# Fitting a helical minibinder to a Lactobacillaceae cysteine desulfurase

This site sets a problem of mixed chemistry. Its strands and loops present acidic, basic, amide and hydrophobic side chains close together, so a binder must cover nonpolar surface without stranding a charge. The target is a cysteine desulfurase from Lactobacillaceae, possibly just one domain, and the binder is a 77-residue helical miniprotein. Every structure and outcome here is a computational prediction, not a measurement.

Target sequence: MAFQKLVQVDGDSKSYEINAKIKKYSLLDLGFVKTNNGVYNLERSLDPTSPYNQGIKLKVSVSKDLDGLKMSTVTGNGLRAVNIFKREEDQPLVEQYHYLLNSLIDREVLKVHA

Starting binder: DSRFVKKQLRQAKKFKREMKDDEFREPMEDIVEFFEDALEAIEEEDDEDDLDELRNKMKQARREMYSIYYEWKRKNQ

A model of the two together, with the target as the first chain:
Amino acid sequence: MAFQKLVQVDGDSKSYEINAKIKKYSLLDLGFVKTNNGVYNLERSLDPTSPYNQGIKLKVSVSKDLDGLKMSTVTGNGLRAVNIFKREEDQPLVEQYHYLLNSLIDREVLKVHA
Amino acid sequence: DSRFVKKQLRQAKKFKREMKDDEFREPMEDIVEFFEDALEAIEEEDDEDDLDELRNKMKQARREMYSIYYEWKRKNQ
Repeated sequence: MAFQKLVQVDGDSKSYEINAKIKKYSLLDLGFVKTNNGVYNLERSLDPTSPYNQGIKLKVSVSKDLDGLKMSTVTGNGLRAVNIFKREEDQPLVEQYHYLLNSLIDREVLKVHA
Repeated sequence: DSRFVKKQLRQAKKFKREMKDDEFREPMEDIVEFFEDALEAIEEEDDEDDLDELRNKMKQARREMYSIYYEWKRKNQ
């Protein structure tokens, strides 16, 4: 998956992009971890009842220059993409997904593109 | 690189078969599933940052695999 200016998670109706106001300290405060290559990575469980990251996760990456975005919903080990928008029983995961993205929007990391 | 992942997968399955204790078998099953998924991912992924992240996750999983096994062995001495 390559860094993009505009990202739409498979099955989502909305697209997201990096907010031009983005700051490195906001990423770190939100729990992003910087890699040796300077990429900022965040993994968050979408199952609020599942401790220790065993459930489906939201995965977000921001490029070192803060202008590229990767975003996907993945299995608990972080390696396989999962479409959370297909099944009715996955609605609680979709709600948590939006909740987490709204926190990134509130901190001016992301913004919605229609 | 797929050769390394296949070797780790075989090792994890071997350890799981040896350990006759569900406390140790369950986390080893998670290791097996990780390496199964890693094998598929390494064959399909061409982004250097994603490959580096995968490589780091594989190092961590390998360390955990041996940690689980050695702890089980100590308990069974």

The binder initially docks through helices 2 and 3 and the loop between them. Each mutant is made from the current lead and compared with it. Substitutions always belong to the binder, and their partners to the target.

## p.Glu53Asp and p.Lys75Arg

Glu53, on helix 3, forms a salt bridge with target Lys59 but lies near the like charge of target Glu43. Lys75 has no steady partner. The calculation favors this mutant, which becomes the current lead. Asp53 keeps both neighbors and Arg75 gains none, so the contacts leave the improvement unexplained.

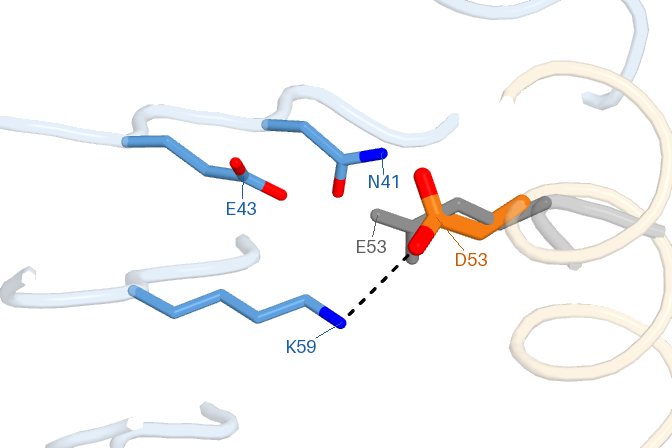
Substitution p.Glu53Asp beside target Asn41, Glu43 and Lys59, with the old side chain gray, the new one orange and target residues blue. The close-ups each come from a single predicted structure, whose polar contacts are dashed; the text counts only contacts that most of the models share.

## p.Phe34Tyr, p.Glu48Thr, p.Asp49Ala and p.Asp53Lys

Phe34, on helix 2, rests against target Asn77 and Leu79. On helix 3, Glu48 is unengaged, Asp49 touches target Val39, and Asp53 pairs with target Lys59. The mutant is strongly disfavored, and no reliable complex emerges. Lysine facing lysine is a plausible cause, though the other substitutions may contribute.

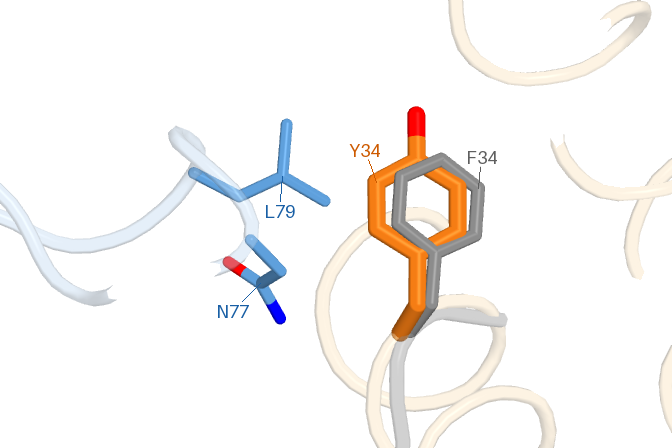
Substitution p.Phe34Tyr, superposed on the earlier pose, with target Asn77 and Leu79.

## p.Asp37Gln, p.Asp49Phe and p.Asp53Glu

Asp37, on helix 2, hydrogen-bonds to target Asn77, lies against Leu79 and forms a salt bridge with Arg80. Asp49 and Asp53 meet target Val39 and Lys59. The calculation strongly disfavors the combination and cannot place it with confidence. Glu53 docked in the starting design, so suspicion falls on the neutralized position 37 or the bulkier position 49.

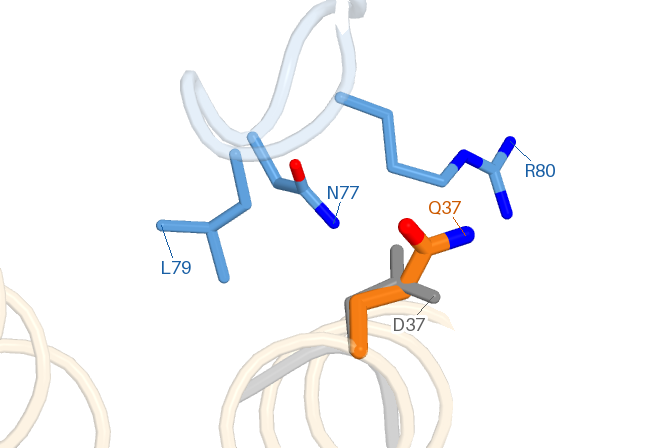
Substitution p.Asp37Gln, overlaid on the earlier pose, with target Asn77, Leu79 and Arg80.

## p.Ala38Glu and p.Asp47Glu

Ala38, on helix 2, grazes target Leu79, while Asp47 in the loop touches target Met1 and pairs with Lys70. This pair is heavily disfavored, leaving the docking uncertain. A carboxylate beside leucine may be costly to desolvate, or the longer acid at 47 may misalign its salt bridge.

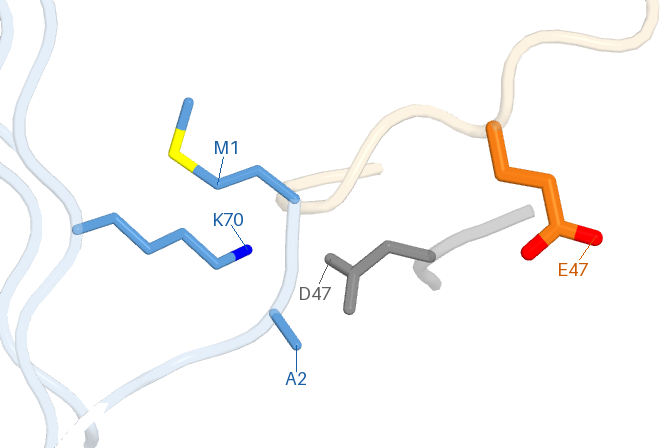
Substitution p.Asp47Glu, placed on the earlier pose, with target Met1, Ala2 and Lys70.

## p.Phe34Leu, p.Ser67Asp and p.Ile68Leu

Phe34 covers target Asn77 and Leu79; Ser67 and Ile68, on helix 3, make no lasting contact. Favored by the calculation, this mutant takes over as the current lead. Leu34 keeps the same partners, and binder Lys57 now reaches target Gly78 and Leu79. A smaller hydrophobe may let the helices settle closer, although effects from positions 67 and 68 cannot be excluded.

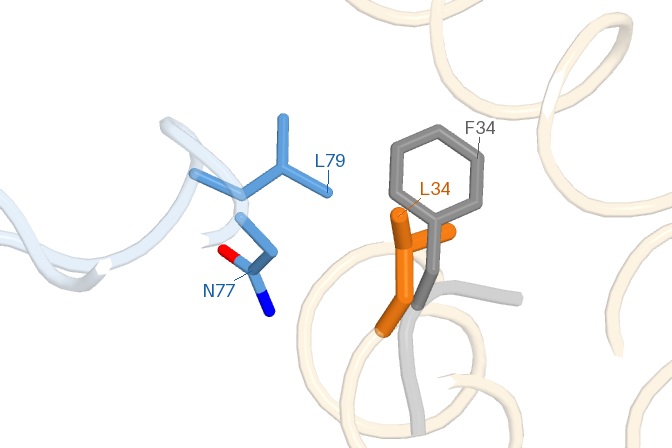
Substitution p.Phe34Leu with target Asn77 and Leu79.

## p.Leu34Glu and p.Asp49Ser

Leu34 sits on target Asn77 and Leu79, and Asp49 now hydrogen-bonds to target Asn37 while touching Val39. The result is strongly disfavored, with no dependable binding mode. Placing charge against the target's leucine probably hurts, as may losing the acid at 49.

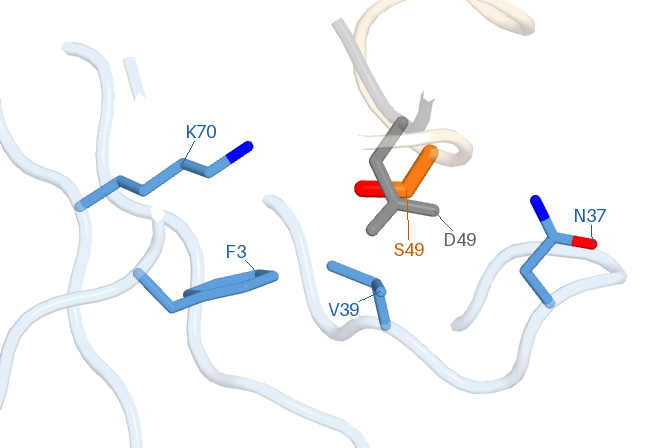
Substitution p.Asp49Ser with target Phe3, Asn37, Val39 and Lys70.

## p.Pro27Arg, p.Asp30Phe and p.Leu54Ala

Pro27 and Asp30, on helix 2, have no steady partners, whereas Leu54, on helix 3, leans on target Leu79. The calculation favors the trio, and it becomes the current lead. Arg27 lies against target Tyr52, Phe30 spreads over target Gln54, Gly76 and Asn77, and binder Glu23 gains a hydrogen bond to Tyr52. Ala54 only brushes Leu79. The extended interface likely accounts for the gain, and removing proline may also regularize the helix.

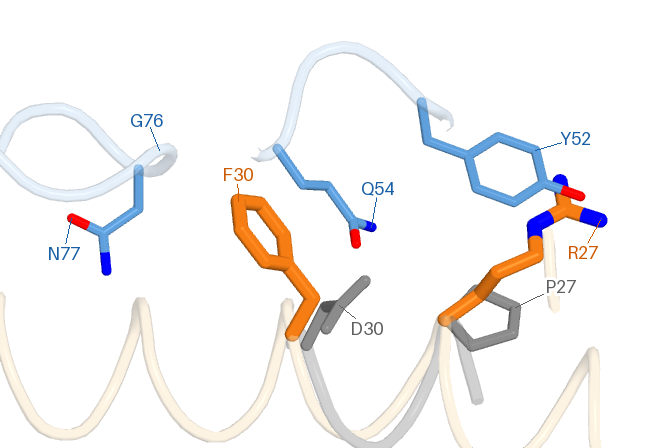
Substitutions p.Asp30Phe and p.Pro27Arg with target Tyr52, Gln54, Gly76 and Asn77.

## p.Lys6Glu, p.Gln60Lys and p.Lys73Arg

Lys6, on helix 1, and Gln60 and Lys73, on helix 3, hold no steady contact with the target. The calculation is essentially indifferent, so the current lead stays. The replacements find no partners either, consistent with tolerant positions outside the interface.

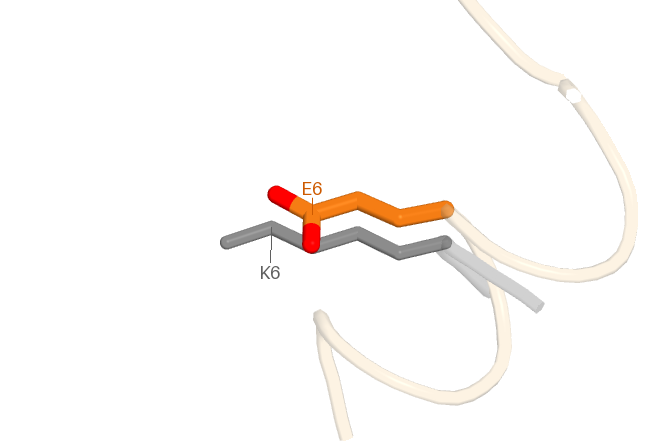
Substitution p.Lys6Glu, with no target residue near enough to draw.

## p.Arg27Glu, p.Asp37Thr, p.Asp47Asn and p.Ala54Gly

Arg27 touches target Tyr52, Asp37 engages target Asn77, Leu79 and Arg80, Asp47 pairs with target Lys70, and Ala54 skims target Leu79. This mutant is sharply disfavored and has no trustworthy pose. It removes the acids that face Arg80 and Lys70 and puts a flexible glycine in a helix, any of which could matter.

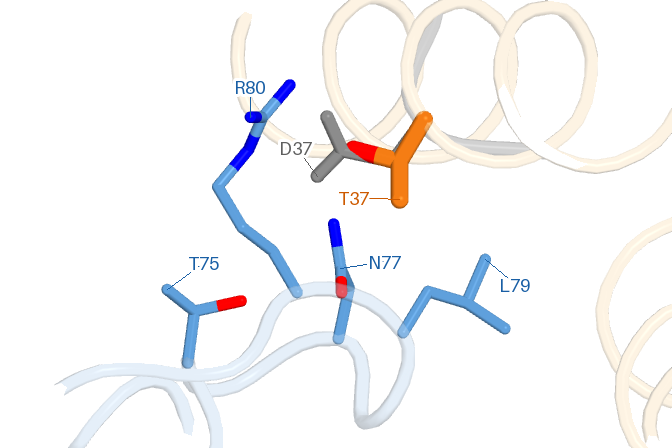
Substitution p.Asp37Thr, superposed on the earlier pose, with target Thr75, Asn77, Leu79 and Arg80.

## p.Phe30Leu, p.Leu34Arg and p.Glu40Trp

Along helix 2, Phe30 covers target Gln54, Gly76 and Asn77, Leu34 meets target Asn77 and Leu79, and Glu40 pairs with target Arg80. The calculation disfavors these substitutions by a wide margin. Leu30 touches Tyr52 and Gln54, Arg34 retains only Asn77, and Trp40 lies against Arg80 without a salt bridge. Binder Glu23 loses Tyr52, and binder Lys57 loses Asn77. Giving up both cover on Leu79 and a charge pair probably outweighs the new packing.

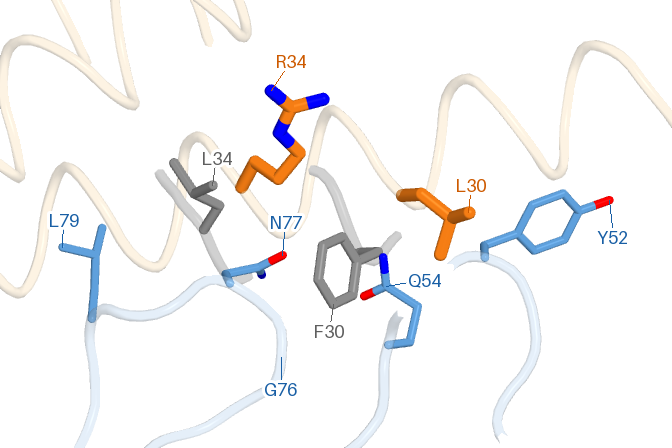
Substitutions p.Phe30Leu and p.Leu34Arg with target Tyr52, Gln54, Gly76, Asn77 and Leu79.

## p.Glu29Lys, p.Phe30Asn and p.Leu34Phe

Glu29, on helix 2, has no steady partner; Phe30 and Leu34 together span target Gln54, Gly76, Asn77 and Leu79. The mutant is strongly disfavored. Phe34 keeps leucine's partners, but neither Lys29 nor Asn30 engages. Binder Glu23 and Arg27 release Tyr52, and binder Lys57 releases Asn77. The ring at 30 may help hold this end of the helix down.

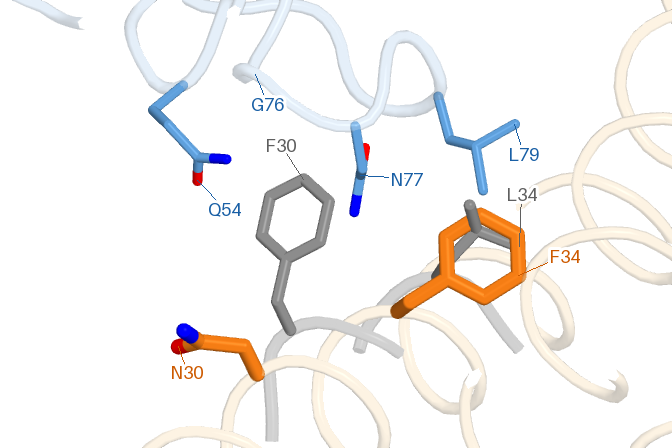
Substitutions p.Leu34Phe and p.Phe30Asn with target Gln54, Gly76, Asn77 and Leu79.

## p.Phe30Tyr, p.Asp53Leu and p.Lys57Arg

Phe30 lies over target Gln54, Gly76 and Asn77. Asp53 and Lys57 form complementary salt bridges with target Lys59 and Glu43, respectively, and Lys57 also runs along target Asn77, Gly78 and Leu79. The calculation comes down heavily against this mutant. Tyr30 loses Gly76, Leu53 merely grazes Lys59, and Arg57 keeps only Leu79. Losing both salt bridges is the likeliest explanation.

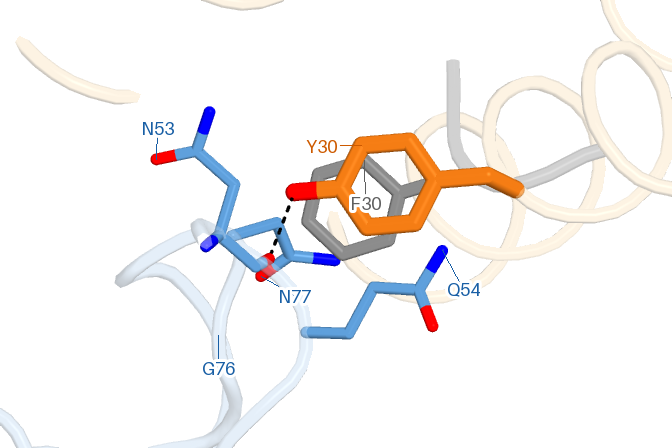
Substitution p.Phe30Tyr with target Asn53, Gln54, Gly76 and Asn77.

## p.Glu23Gln, p.Glu33Gln, p.Leu34Phe and p.Ala54Leu

Glu23 hydrogen-bonds to target Tyr52, Glu33 brushes target Asn77, Leu34 contacts Asn77 and Leu79, and Ala54 just reaches Leu79. This set is disfavored. Gln23 loses the hydrogen bond, Gln33 and Phe34 keep their partners, and Leu54 presses more fully on Leu79. Binder Glu26 and Phe30 meet Tyr52, with Phe30 leaving Gly76 and Asn77, while binder Glu45 releases the backbone of target Met1. Extra bulk around Leu79 may displace the binder.

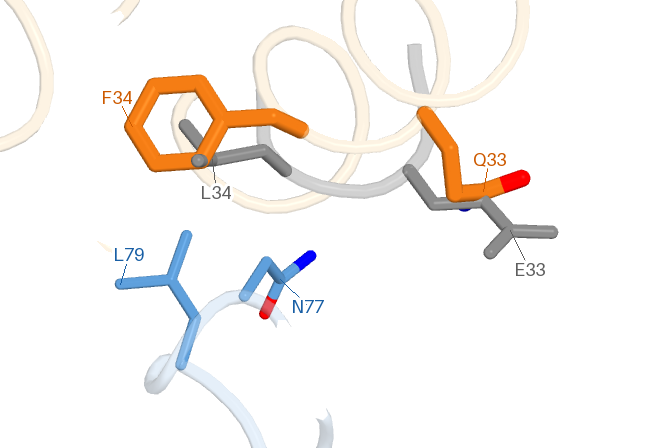
Substitutions p.Leu34Phe and p.Glu33Gln with target Asn77 and Leu79.

## p.Phe30Asn, p.Ala38Val and p.Asp47Tyr

Phe30 covers target Gln54, Gly76 and Asn77, Ala38 skims target Leu79, and Asp47 pairs with target Lys70. The calculation disfavors the mutant. Asn30 retains only Gln54, and Val38 adds little. Tyr47 lies against target Met1 and Ala2, while binder Asp49 takes over the salt bridge to Lys70. That apparently cannot offset thinner packing along helix 2, where Leu34 slips off Leu79 and Asp37 rests less closely on Arg80.

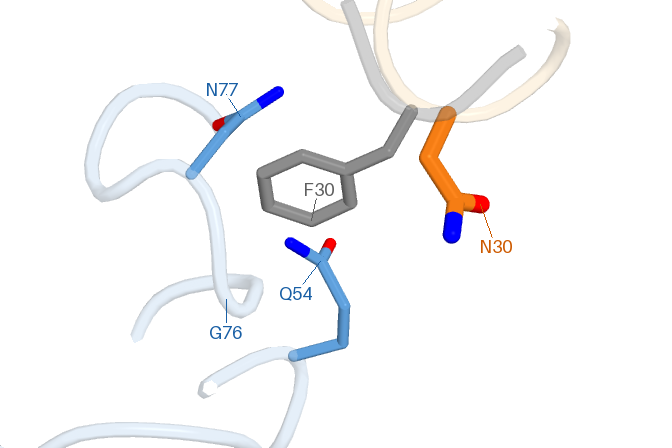
Substitution p.Phe30Asn with target Gln54, Gly76 and Asn77.

## p.Glu23His, p.Arg27Ser, p.Phe30Tyr and p.Glu45Arg

Glu23 and Arg27 engage target Tyr52, Phe30 covers target Gln54, Gly76 and Asn77, and Glu45 in the loop hydrogen-bonds to the backbone of target Met1. These substitutions are disfavored. His23, Ser27 and Arg45 find no steady partners, and Tyr30 scarcely reaches Gln54. The interface appears to fray at both ends.

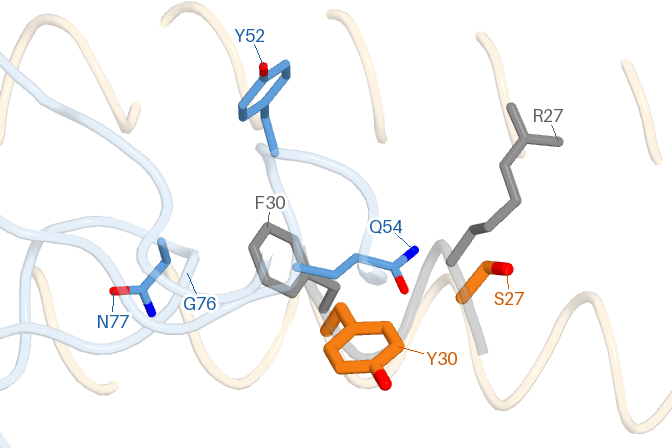
Substitutions p.Phe30Tyr and p.Arg27Ser with target Tyr52, Gln54, Gly76 and Asn77.

## p.Glu23Met and p.Leu34Phe

Glu23 supplies a hydrogen bond to target Tyr52, and Leu34 rests on target Asn77 and Leu79. The calculation strongly disfavors the pair. Met23 makes no steady contact, and although Phe34 keeps its partners, binder Arg27 leaves Tyr52 and binder Phe30 leaves Gly76 and Asn77. The missing carboxylate, the larger ring or both may loosen helix 2.

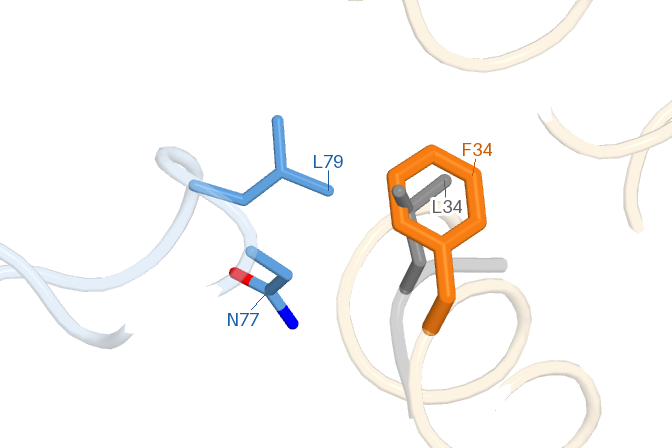
Substitution p.Leu34Phe with target Asn77 and Leu79.

## p.Asp52Ser, p.Ala54Arg and p.Lys57Ala

On helix 3, Asp52 hydrogen-bonds to target Asn37, Ala54 borders target Leu79, and Lys57 pairs with target Glu43 while lying along Asn77, Gly78 and Leu79. Strongly disfavored, this mutant yields no convincing complex. Alanine can supply neither lysine's charge nor its long stem, and arginine may crowd Leu79.

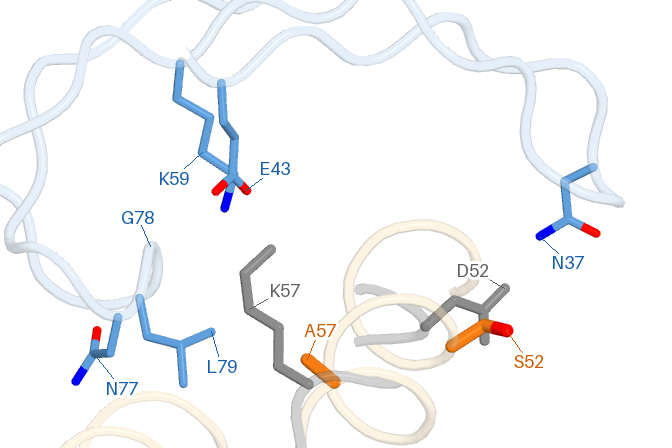
Substitutions p.Lys57Ala and p.Asp52Ser, overlaid on the earlier pose, with target Asn37, Glu43, Lys59, Asn77, Gly78 and Leu79.

## p.Val5Ala, p.Glu26Leu, p.Ala41Val and p.Ile42Leu

Val5, on helix 1, and Glu26, Ala41 and Ile42, on helix 2, all lack steady target contacts. The calculation favors this mutant, making it the current lead. Of the new residues only Val41 touches the target, at Leu79. Binder Phe30 trades Gly76 and Asn77 for target Tyr52, so those former contacts seem dispensable. Fuller burial of Leu79 is a reasonable explanation, but no mutant tests Val41 alone.

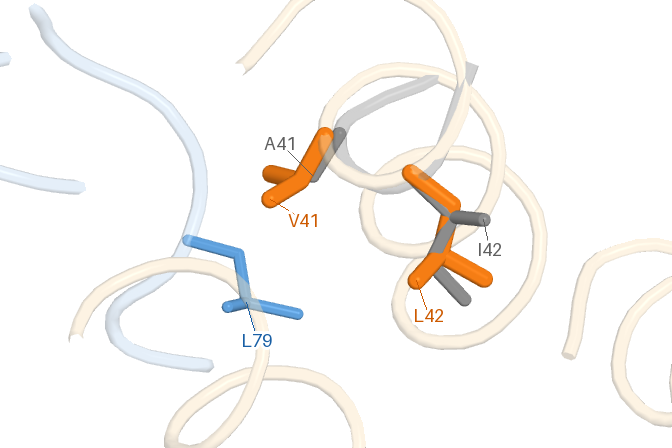
Substitutions p.Ala41Val and p.Ile42Leu with target Leu79.

## p.Phe30Leu, p.Asp37Ser and p.Ala54Val

Phe30 now rests on target Tyr52 and Gln54, Asp37 engages target Asn77, Leu79 and Arg80, and Ala54 grazes Leu79. The mutant is disfavored by the calculation. Leu30 and Val54 keep the same partners. Ser37 still touches Leu79 and Arg80 but forms neither the hydrogen bond nor the salt bridge, and binder Asp52 releases target Asn37. Binder Glu40 pairs with Arg80, apparently an incomplete replacement.

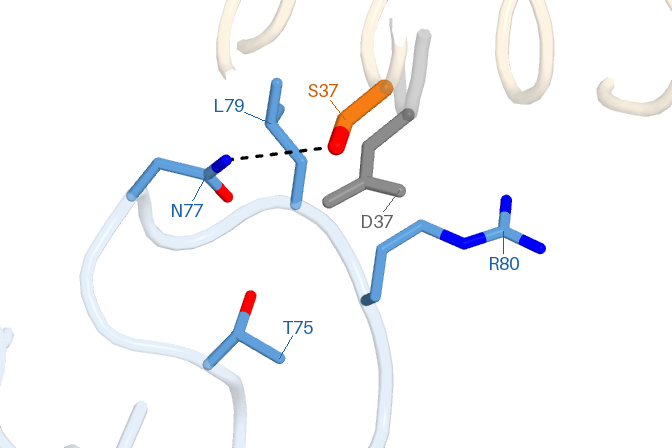
Substitution p.Asp37Ser with target Thr75, Asn77, Leu79 and Arg80.

## The resulting binder and what the target wants

The best design is the lead that acquired p.Val5Ala, p.Glu26Leu, p.Ala41Val and p.Ile42Leu. It also inherits p.Glu53Asp, p.Lys75Arg, p.Phe34Leu, p.Ser67Asp, p.Ile68Leu, p.Pro27Arg, p.Asp30Phe and p.Leu54Ala. The calculation strongly favors it over the start and predicts its interface with confidence.

Final binder: DSRFAKKQLRQAKKFKREMKDDEFRLRMEFIVELFEDALEVLEEEDDEDDLDDARNKMKQARREMYDLYYEWKRRNQ

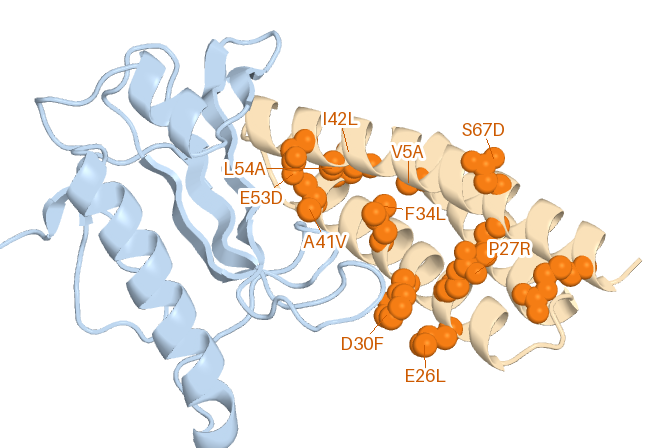
The final complex, with the target pale blue, the binder pale orange and side chains that differ from the start as orange spheres.

Because the substitutions came in groups, preferences at single positions remain inferences. The predictions favor modest hydrophobes around target Leu79: binder Leu34 and Val41, with a small Ala54 alongside. Further along helix 2, they favor Phe30 against target Tyr52 and Gln54, with Glu23 and Arg27 also engaging that tyrosine.

Around this packing, they favor matched polar groups. Binder Asp37 serves target Asn77 and Arg80, binder Asp53 and Lys57 answer target Lys59 and Glu43, and binder Asp52 hydrogen-bonds to target Asn37. Binder Asp47 and Asp50 pair with target Lys70, while Glu45 and Asp50 hold the backbone of target Met1.

The predictions argue against charged residues at binder positions 34, 38 and 54, a return to an aromatic ring at 34, and replacing Phe30. They also discourage removing the paired charges or Asp49, although Asp49 has no steady contact in the final model.